Biochemist: This site on a DUF192 domain-containing protein mixes exposed hydrophobic side chains with histidines and charged residues. How does a small binder cover the greasy parts while accommodating the polar ones?

The target: MLILALGLAGGPPAPAPLARESFSTSELWIGTSSTRHRFVVEMADTPARRSQGLMFRESMPIDRGMLFDFGRIQDVAMWMRNTLIPLDMLFINADGTIHHIIVAAEPQTDTTRSSNGKVAAVLELNGHVSELLGISVGDTVYHAMFGNELVHPPGAAAGN

The starting 63-residue minibinder: QRYVEIEIEAERESLLKALDELKKRMEELRDSSGINLRIKKAKLERNDNGKYTLKIKIRVYRP

In silico complex, binder last:
Amino acid sequence: MLILALGLAGGPPAPAPLARESFSTSELWIGTSSTRHRFVVEMADTPARRSQGLMFRESMPIDRGMLFDFGRIQDVAMWMRNTLIPLDMLFINADGTIHHIIVAAEPQTDTTRSSNGKVAAVLELNGHVSELLGISVGDTVYHAMFGNELVHPPGAAAGN
Amino acid sequence: QRYVEIEIEAERESLLKALDELKKRMEELRDSSGINLRIKKAKLERNDNGKYTLKIKIRVYRP
């Protein structure tokens, strides 16, 4: 993702990339062989949102993440520029299956991390969450973008 | 420090194993990465599909 560095008129701090995008959220589930795990993810579904990503976030809850929708199947490369927390990167096929996982990518590194093949999406979770929850390559991400969304009864607090 | 809630959906008979595996992975993360997580509360709910959701409130401690 490209980093936009914008100058602010009249501002005394040196310009930093503005974290200006707002993100819609959606629910997704990740299923392992015996369990399913719920996340609420922000959607990076435009070029500007994908470029901003999780830059400058100082923390993220372990049940949150960001789903990068690239709009087509392609090889992708991700980086950790201006990213302050370690992230798991889950590279996801068009059918929602996990193609490749990079665990705990090092913060503030410009090294690109490849999808290792063509993918439809990347899901970024807090670093080590895939290990914590036993999420592995071949497991399935359930989300509307993959056409496989789960139907769950809403919990009383979450549904209403 | 914030508490976060995670959800594990499983069959009733599998819930204790799933919780034990979560605790094991929490210990492995402490040993490998210094990340300290503690379970503060667990709440069990029955789903319409005959499975159960275990809602777990976790505290994250930083080194």

Structural biologist: Its first strand runs beside the target's Arg36 and reaches Ile62, while its helix lies over the target's His128 and Leu132. These structures and binding effects, however plausible, are computed rather than measured.

Biochemist: Take that design as the template. In the binder, helix residue Leu22 packs on the target's Leu132, and Ile58 in the third strand grazes its Ile62. Does L22T/I58V raise, lower or preserve predicted binding?

Structural biologist: It lowers it sharply, leaving no reliable pose. Threonine may be too short and polar to cover Leu132, though the substitutions are not separated here.

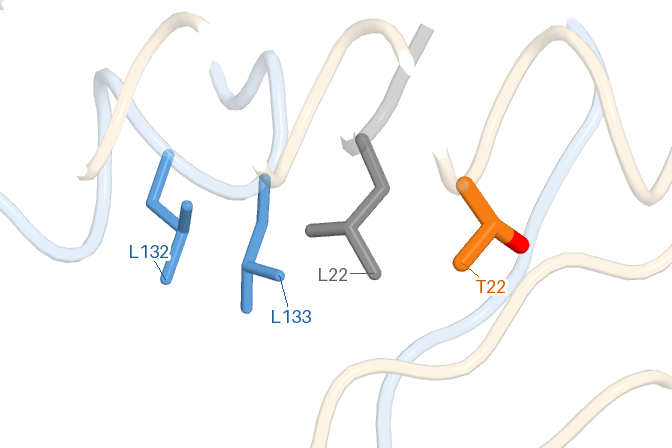
L22T overlaid on the template's pose near Leu132 and Leu133, with the old side chain gray, the new one orange and target residues blue. Only one of the repeated predictions is pictured each time, with dashes for its possible hydrogen bonds; the text follows the consensus of the predictions, so the two can differ.

Biochemist: Leu29, further along the helix, rests on the target's His128 and Leu132. Does L29I damage binding?

Structural biologist: It does; predicted binding suffers badly, and the placement becomes uncertain. Isoleucine branches closer to the backbone, which probably suits the helix and this surface less well.

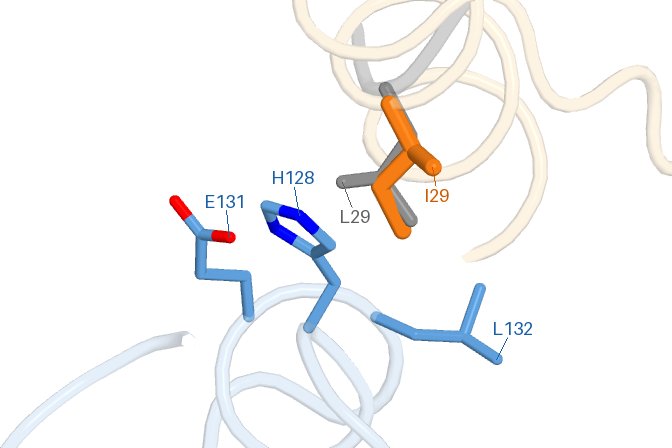
L29I beside the target's His128, Glu131 and Leu132.

Biochemist: Ile6, in the first strand, packs on the target's Ile62, which the binder's Ile58 only brushes. Would I6L/I58V make a stronger or weaker binder?

Structural biologist: Much stronger, by prediction, so it becomes the template. Leu6 still meets Ile62, while Val58 makes no lasting contact. The binder's Val4 gains the target's Asp63 and its Glu9 gains Trp29, though its Arg25 loses Leu133. The strand may seat better, but neither substitution alone can take credit.

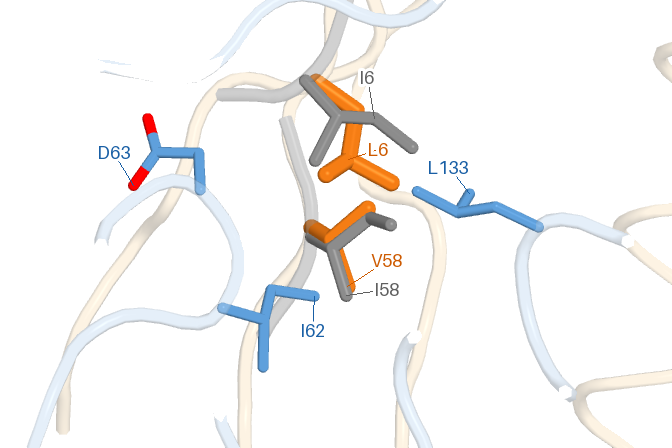
I6L/I58V with the target's Ile62, Asp63 and Leu133.

Biochemist: The binder's Arg2, in a loop, skims the target's Ser59, and Arg25 in the helix leans on its Leu132. Should R2K/R25N bind worse than the template?

Structural biologist: Yes, it is predicted to be far worse. The pose shifts, Lys2 has no stable contact, and Asn25 touches the target's Leu132 and hydrogen-bonds to the backbone there and at Glu131. Those bonds may not make up for arginine's long aliphatic stem, although both substitutions could contribute.

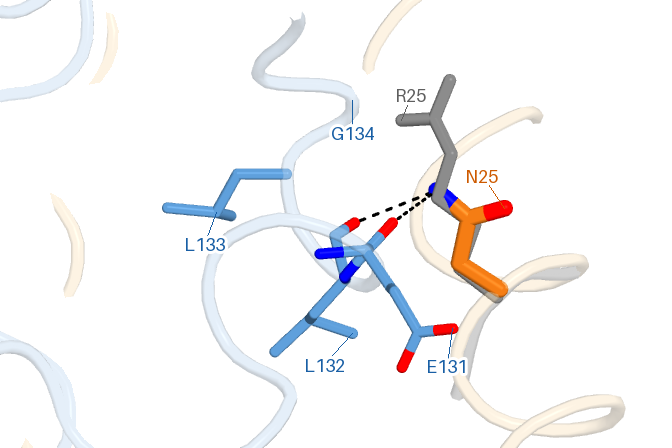
R25N beside the target's Glu131, Leu132, Leu133 and Gly134.

Biochemist: The helix's Met26 now only grazes the target's Leu132, and Asn47 in the second strand has no steady partner. What does M26A/N47K do to binding?

Structural biologist: It lowers it greatly in the prediction, with no convincing pose. Methionine might support the packing around Leu132, but the added lysine could also matter.

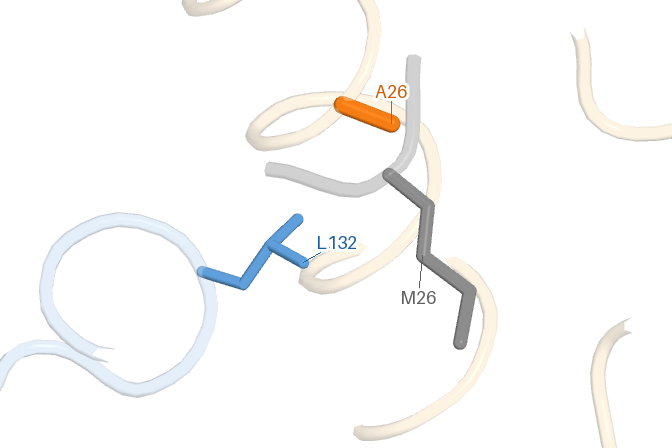
M26A near the target's Leu132.

Biochemist: Ser33, at the end of the binder's helix, lightly touches the target's His128. Is S33A harmful?

Structural biologist: It is; modelled binding drops steeply and no clear pose emerges. So faint a contact hardly explains that. Perhaps the hydroxyl helps finish the helix.

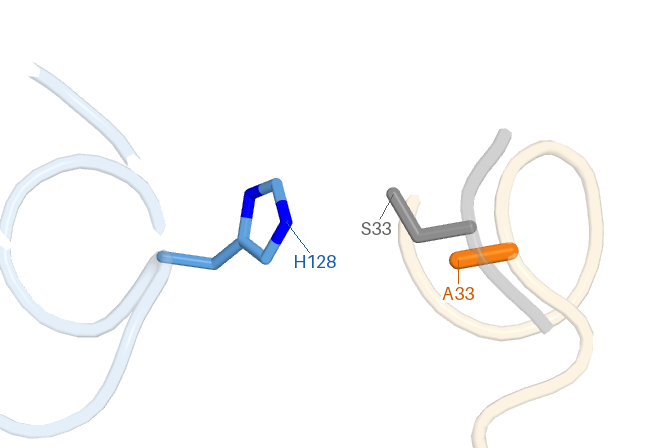
S33A overlaid on the template's pose by the target's His128.

Biochemist: Ile8, in the first strand, lies against the target's Thr35 and His37. With I8D, is the binder stronger or weaker?

Structural biologist: Much weaker, as computed, and without a dependable pose. Aspartate puts charge where a hydrophobic side chain packs, and it is also a poor strand former.

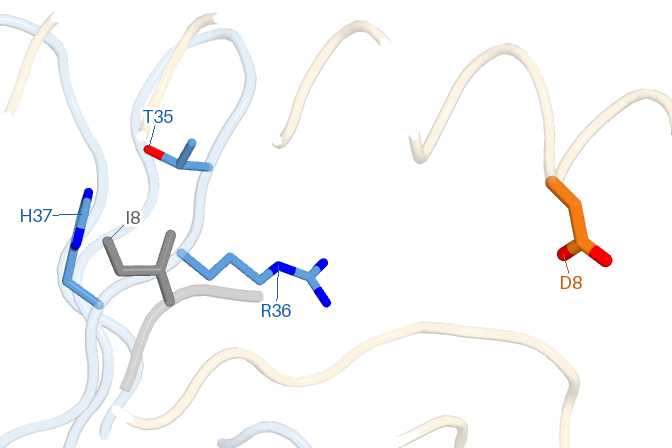
I8D overlaid on the template's pose by the target's Thr35, Arg36 and His37.

Biochemist: Glu5, on the same strand, just reaches the target's Asp63. Should we expect E5I to bind worse?

Structural biologist: No, it is predicted to bind better and becomes the template. Ile5 still only brushes Asp63, while the binder's Ser33 now packs on the target's His128. Removing a negative charge near aspartate may help, as may isoleucine's preference for strands.

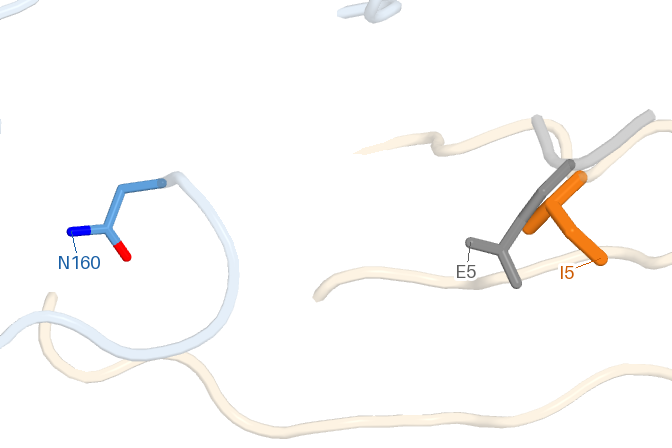
E5I with the target's Asn160.

Biochemist: The first strand's Val4 sits on the target's Pro61, Ile62 and Asp63, and the helix's Ser33 on its His128. Does V4S/S33L raise, lower or preserve binding?

Structural biologist: It lowers predicted binding heavily, and the pose is unresolved. Serine would offer little cover for the proline and isoleucine, but losing Ser33 could be enough by itself.

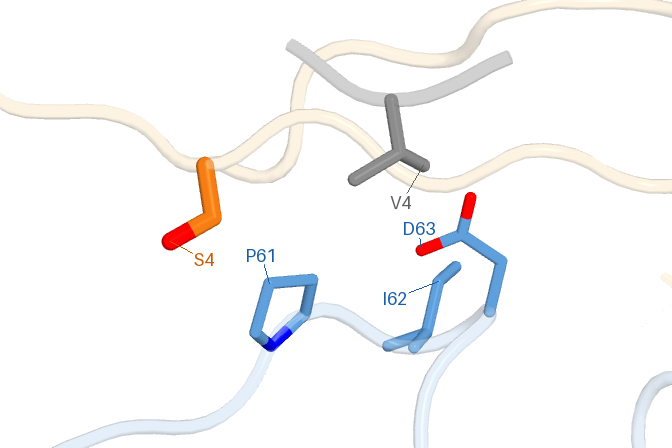
V4S overlaid on the template's pose by the target's Pro61, Ile62 and Asp63.

Biochemist: S33H would bring another imidazole to where the serine meets the target's His128. Does that damage binding?

Structural biologist: It does, severely, in the prediction, which finds no trustworthy pose. Since little alanine also fares badly, bulk alone is unlikely to be the reason.

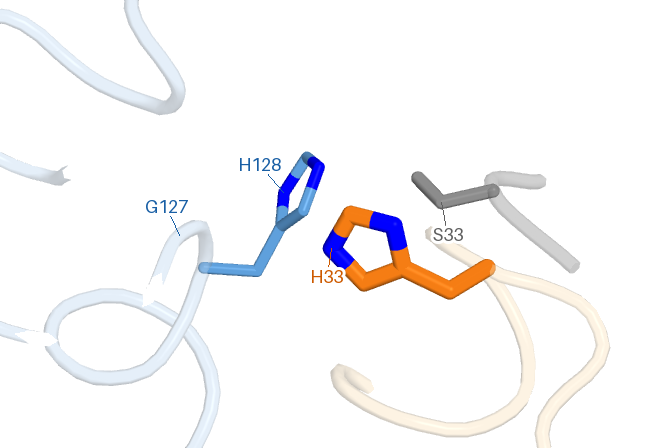
S33H overlaid on the template's pose by the target's Gly127 and His128.

Biochemist: The binder's Arg2 now has no persistent contact. Would you call R2V stronger or weaker?

Structural biologist: Neither; predicted binding is comparable, and the template stays. Valine makes no steady contact either. This position seems tolerant, which points toward R25N as the trouble in the earlier pair.

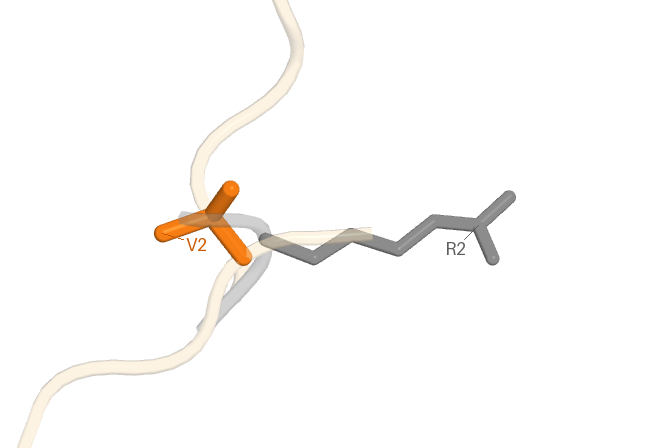
R2V, with no target residue close enough to draw.

Biochemist: Ala10, in the first strand, grazes the target's Ser34 and Thr35. Should A10N bind worse than the template?

Structural biologist: Yes, far worse by prediction, with no settled pose. Asparagine may crowd that spot or disturb the strand, though such light contacts leave the cause unclear.

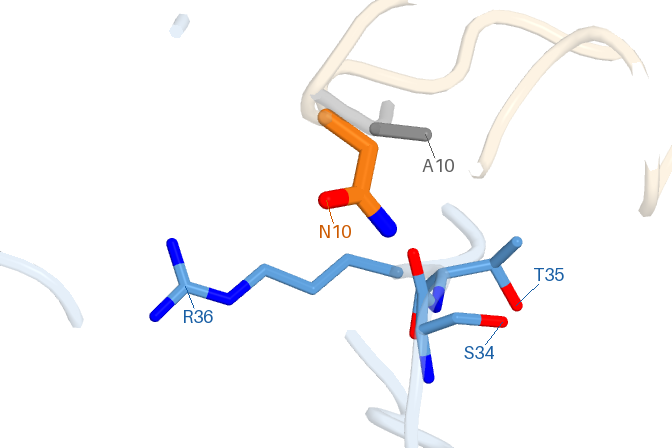
A10N overlaid on the template's pose by the target's Ser34, Thr35 and Arg36.

Biochemist: On the helix, Met26 brushes the target's Leu132 and Ser33 rests on its His128. Which way does M26S/S33N move binding?

Structural biologist: Far down, as modelled, and the placement is unreliable. Either the lost hydrophobic bulk or the lost serine at 33 could be responsible.

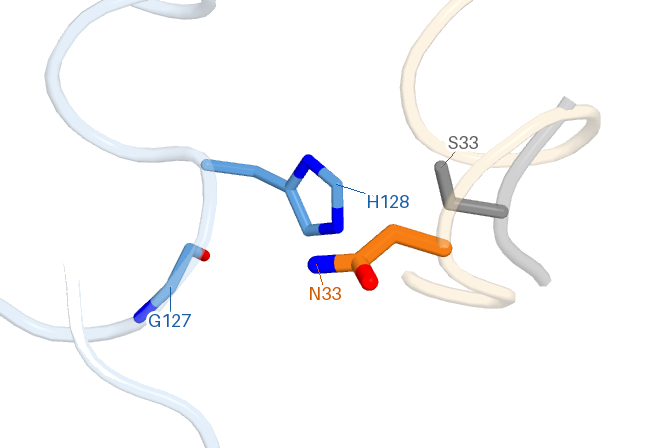
S33N overlaid on the template's pose by the target's Gly127 and His128.

Biochemist: The binder's Leu6 covers the target's Ile62. Next door, Glu7 packs against the target's Arg38, forming a salt bridge and backbone hydrogen bonding. Does L6Y/E7D hurt?

Structural biologist: It does; expected binding falls sharply, with no credible pose. Tyrosine may be too large against Ile62, or aspartate too short for the salt bridge. This mutant cannot distinguish them.

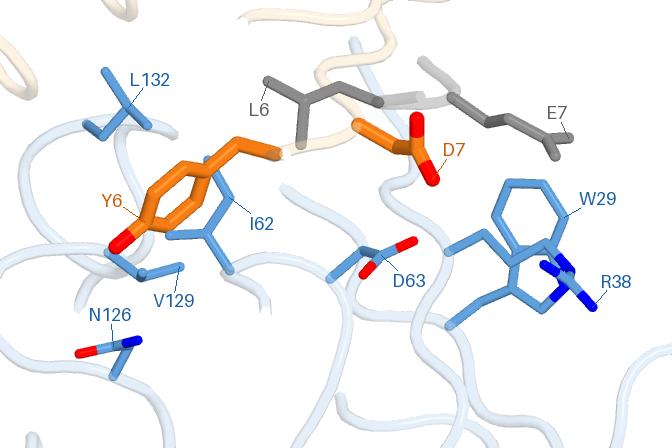
L6Y/E7D overlaid on the template's pose, with target residues including Arg38, Ile62 and Asp63.

Biochemist: Leu37, in the binder's second strand, packs on the target's Leu132. Stronger or weaker with L37Y?

Structural biologist: Much weaker in the prediction, which cannot place it confidently. Tyrosine's hydroxyl may find no partner in these hydrophobic surroundings.

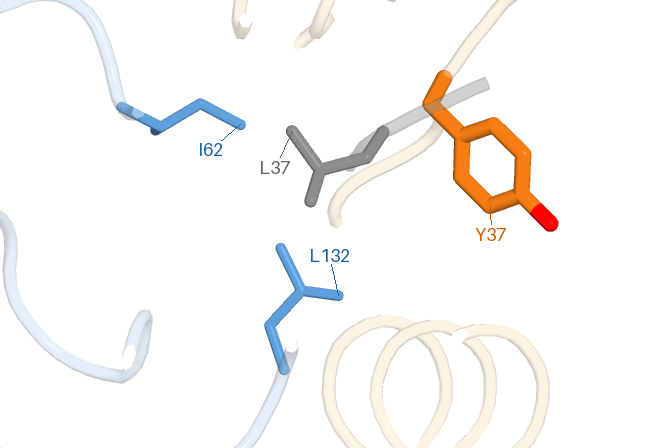
L37Y overlaid on the template's pose by the target's Ile62 and Leu132.

Biochemist: S33D replaces the serine against the target's His128 with a carboxylate. Should it bind worse?

Structural biologist: Yes, predicted binding is far worse, and the pose is in doubt. No replacement so far mimics serine, which suggests a need for both its small size and its hydroxyl.

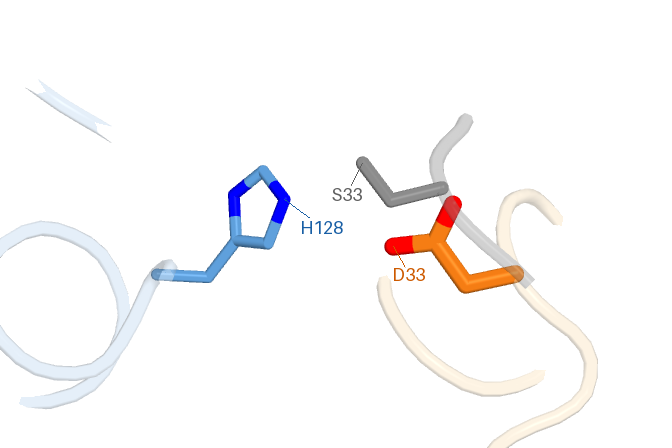
S33D beside the target's His128.

Biochemist: Back to the binder's Leu37 on the target's Leu132. Does L37F raise, lower or preserve binding?

Structural biologist: It raises predicted binding, and this mutant becomes the template. Phe37 keeps the Leu132 contact. The binder's Arg25, Leu29 and Val60 gain the target's Gly134, Glu131 and Ile62, respectively, while its Ser33 loosens from His128. The ring probably fills the space better, and the contrast with tyrosine implicates the hydroxyl.

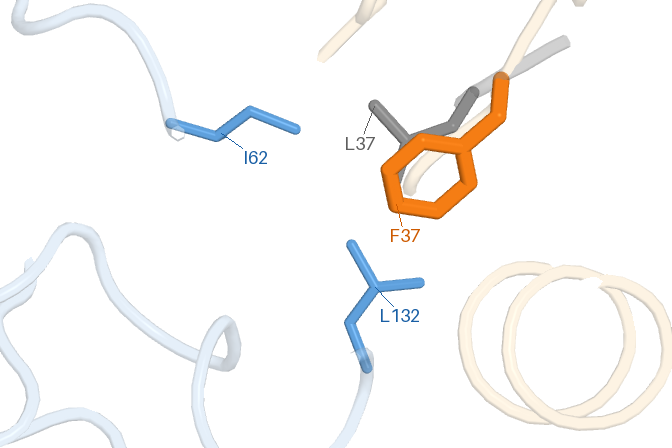
L37F with the target's Ile62 and Leu132.

Biochemist: The helix's Leu29 now spans the target's His128, Glu131 and Leu132, and Ser33 only skims His128. Does L29I/S33H damage binding?

Structural biologist: It does; computed binding suffers greatly, with no firm pose. Each substitution is unfavorable alone, and combining them alongside Phe37 brings no rescue.

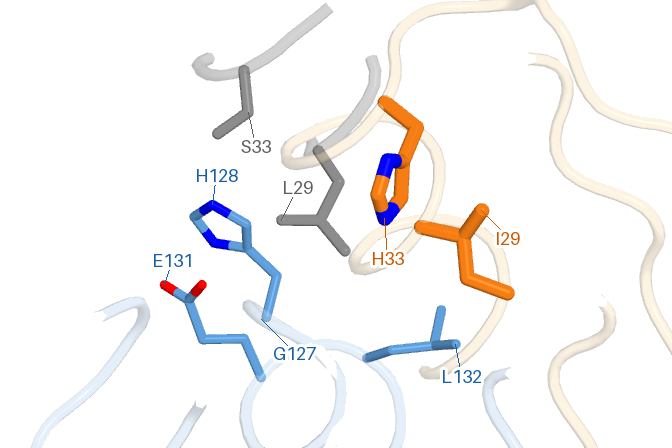
L29I/S33H overlaid on the template's pose by the target's Gly127, His128, Glu131 and Leu132.

Biochemist: Which design comes out best overall?

Structural biologist: The one carrying E5I/I6L/L37F/I58V. It is predicted to bind far better than the start, with a confidently modelled interface.

Its sequence: QRYVILEIEAERESLLKALDELKKRMEELRDSSGINFRIKKAKLERNDNGKYTLKIKVRVYRP

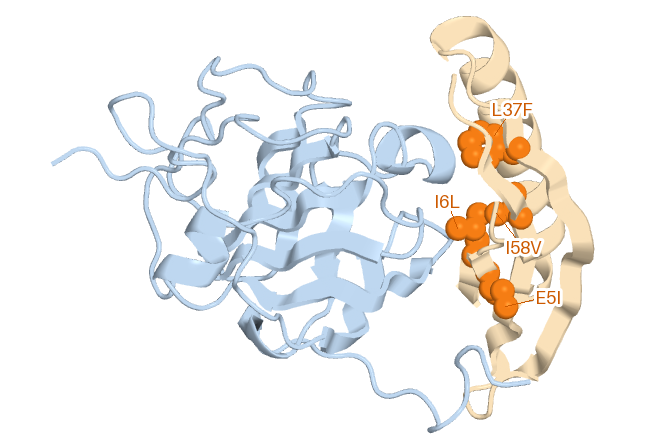
The final complex, with the target pale blue, the binder pale orange and side chains that differ from the start as orange spheres.

Biochemist: So what does this target want from a binder?

Structural biologist: The predictions favor nonpolar cover for the target's Leu132, from the binder's Leu22, Met26, Leu29, Phe37 and the stem of Arg25, and for its Ile62, from Val4, Leu6 and Val60. Between those patches and along the target's strand, the chemistry changes: the binder's Glu7 and Glu9 pair through backbone and salt bridges with the target's Arg38 and Arg36, while hydrophobic Ile8 packs on Thr35 and His37. The binder's Arg62 adds hydrogen bonds to the target's Asn126 and Gly127.

Within the binder, they also favor isoleucine over glutamate at 5, and keeping Ala10 and Ser33. They argue against charge at 8, isoleucine at 29 and tyrosine at 37. Shorter or more polar residues at 4, 22, 25 and 26 also look risky, though that evidence comes only from paired substitutions.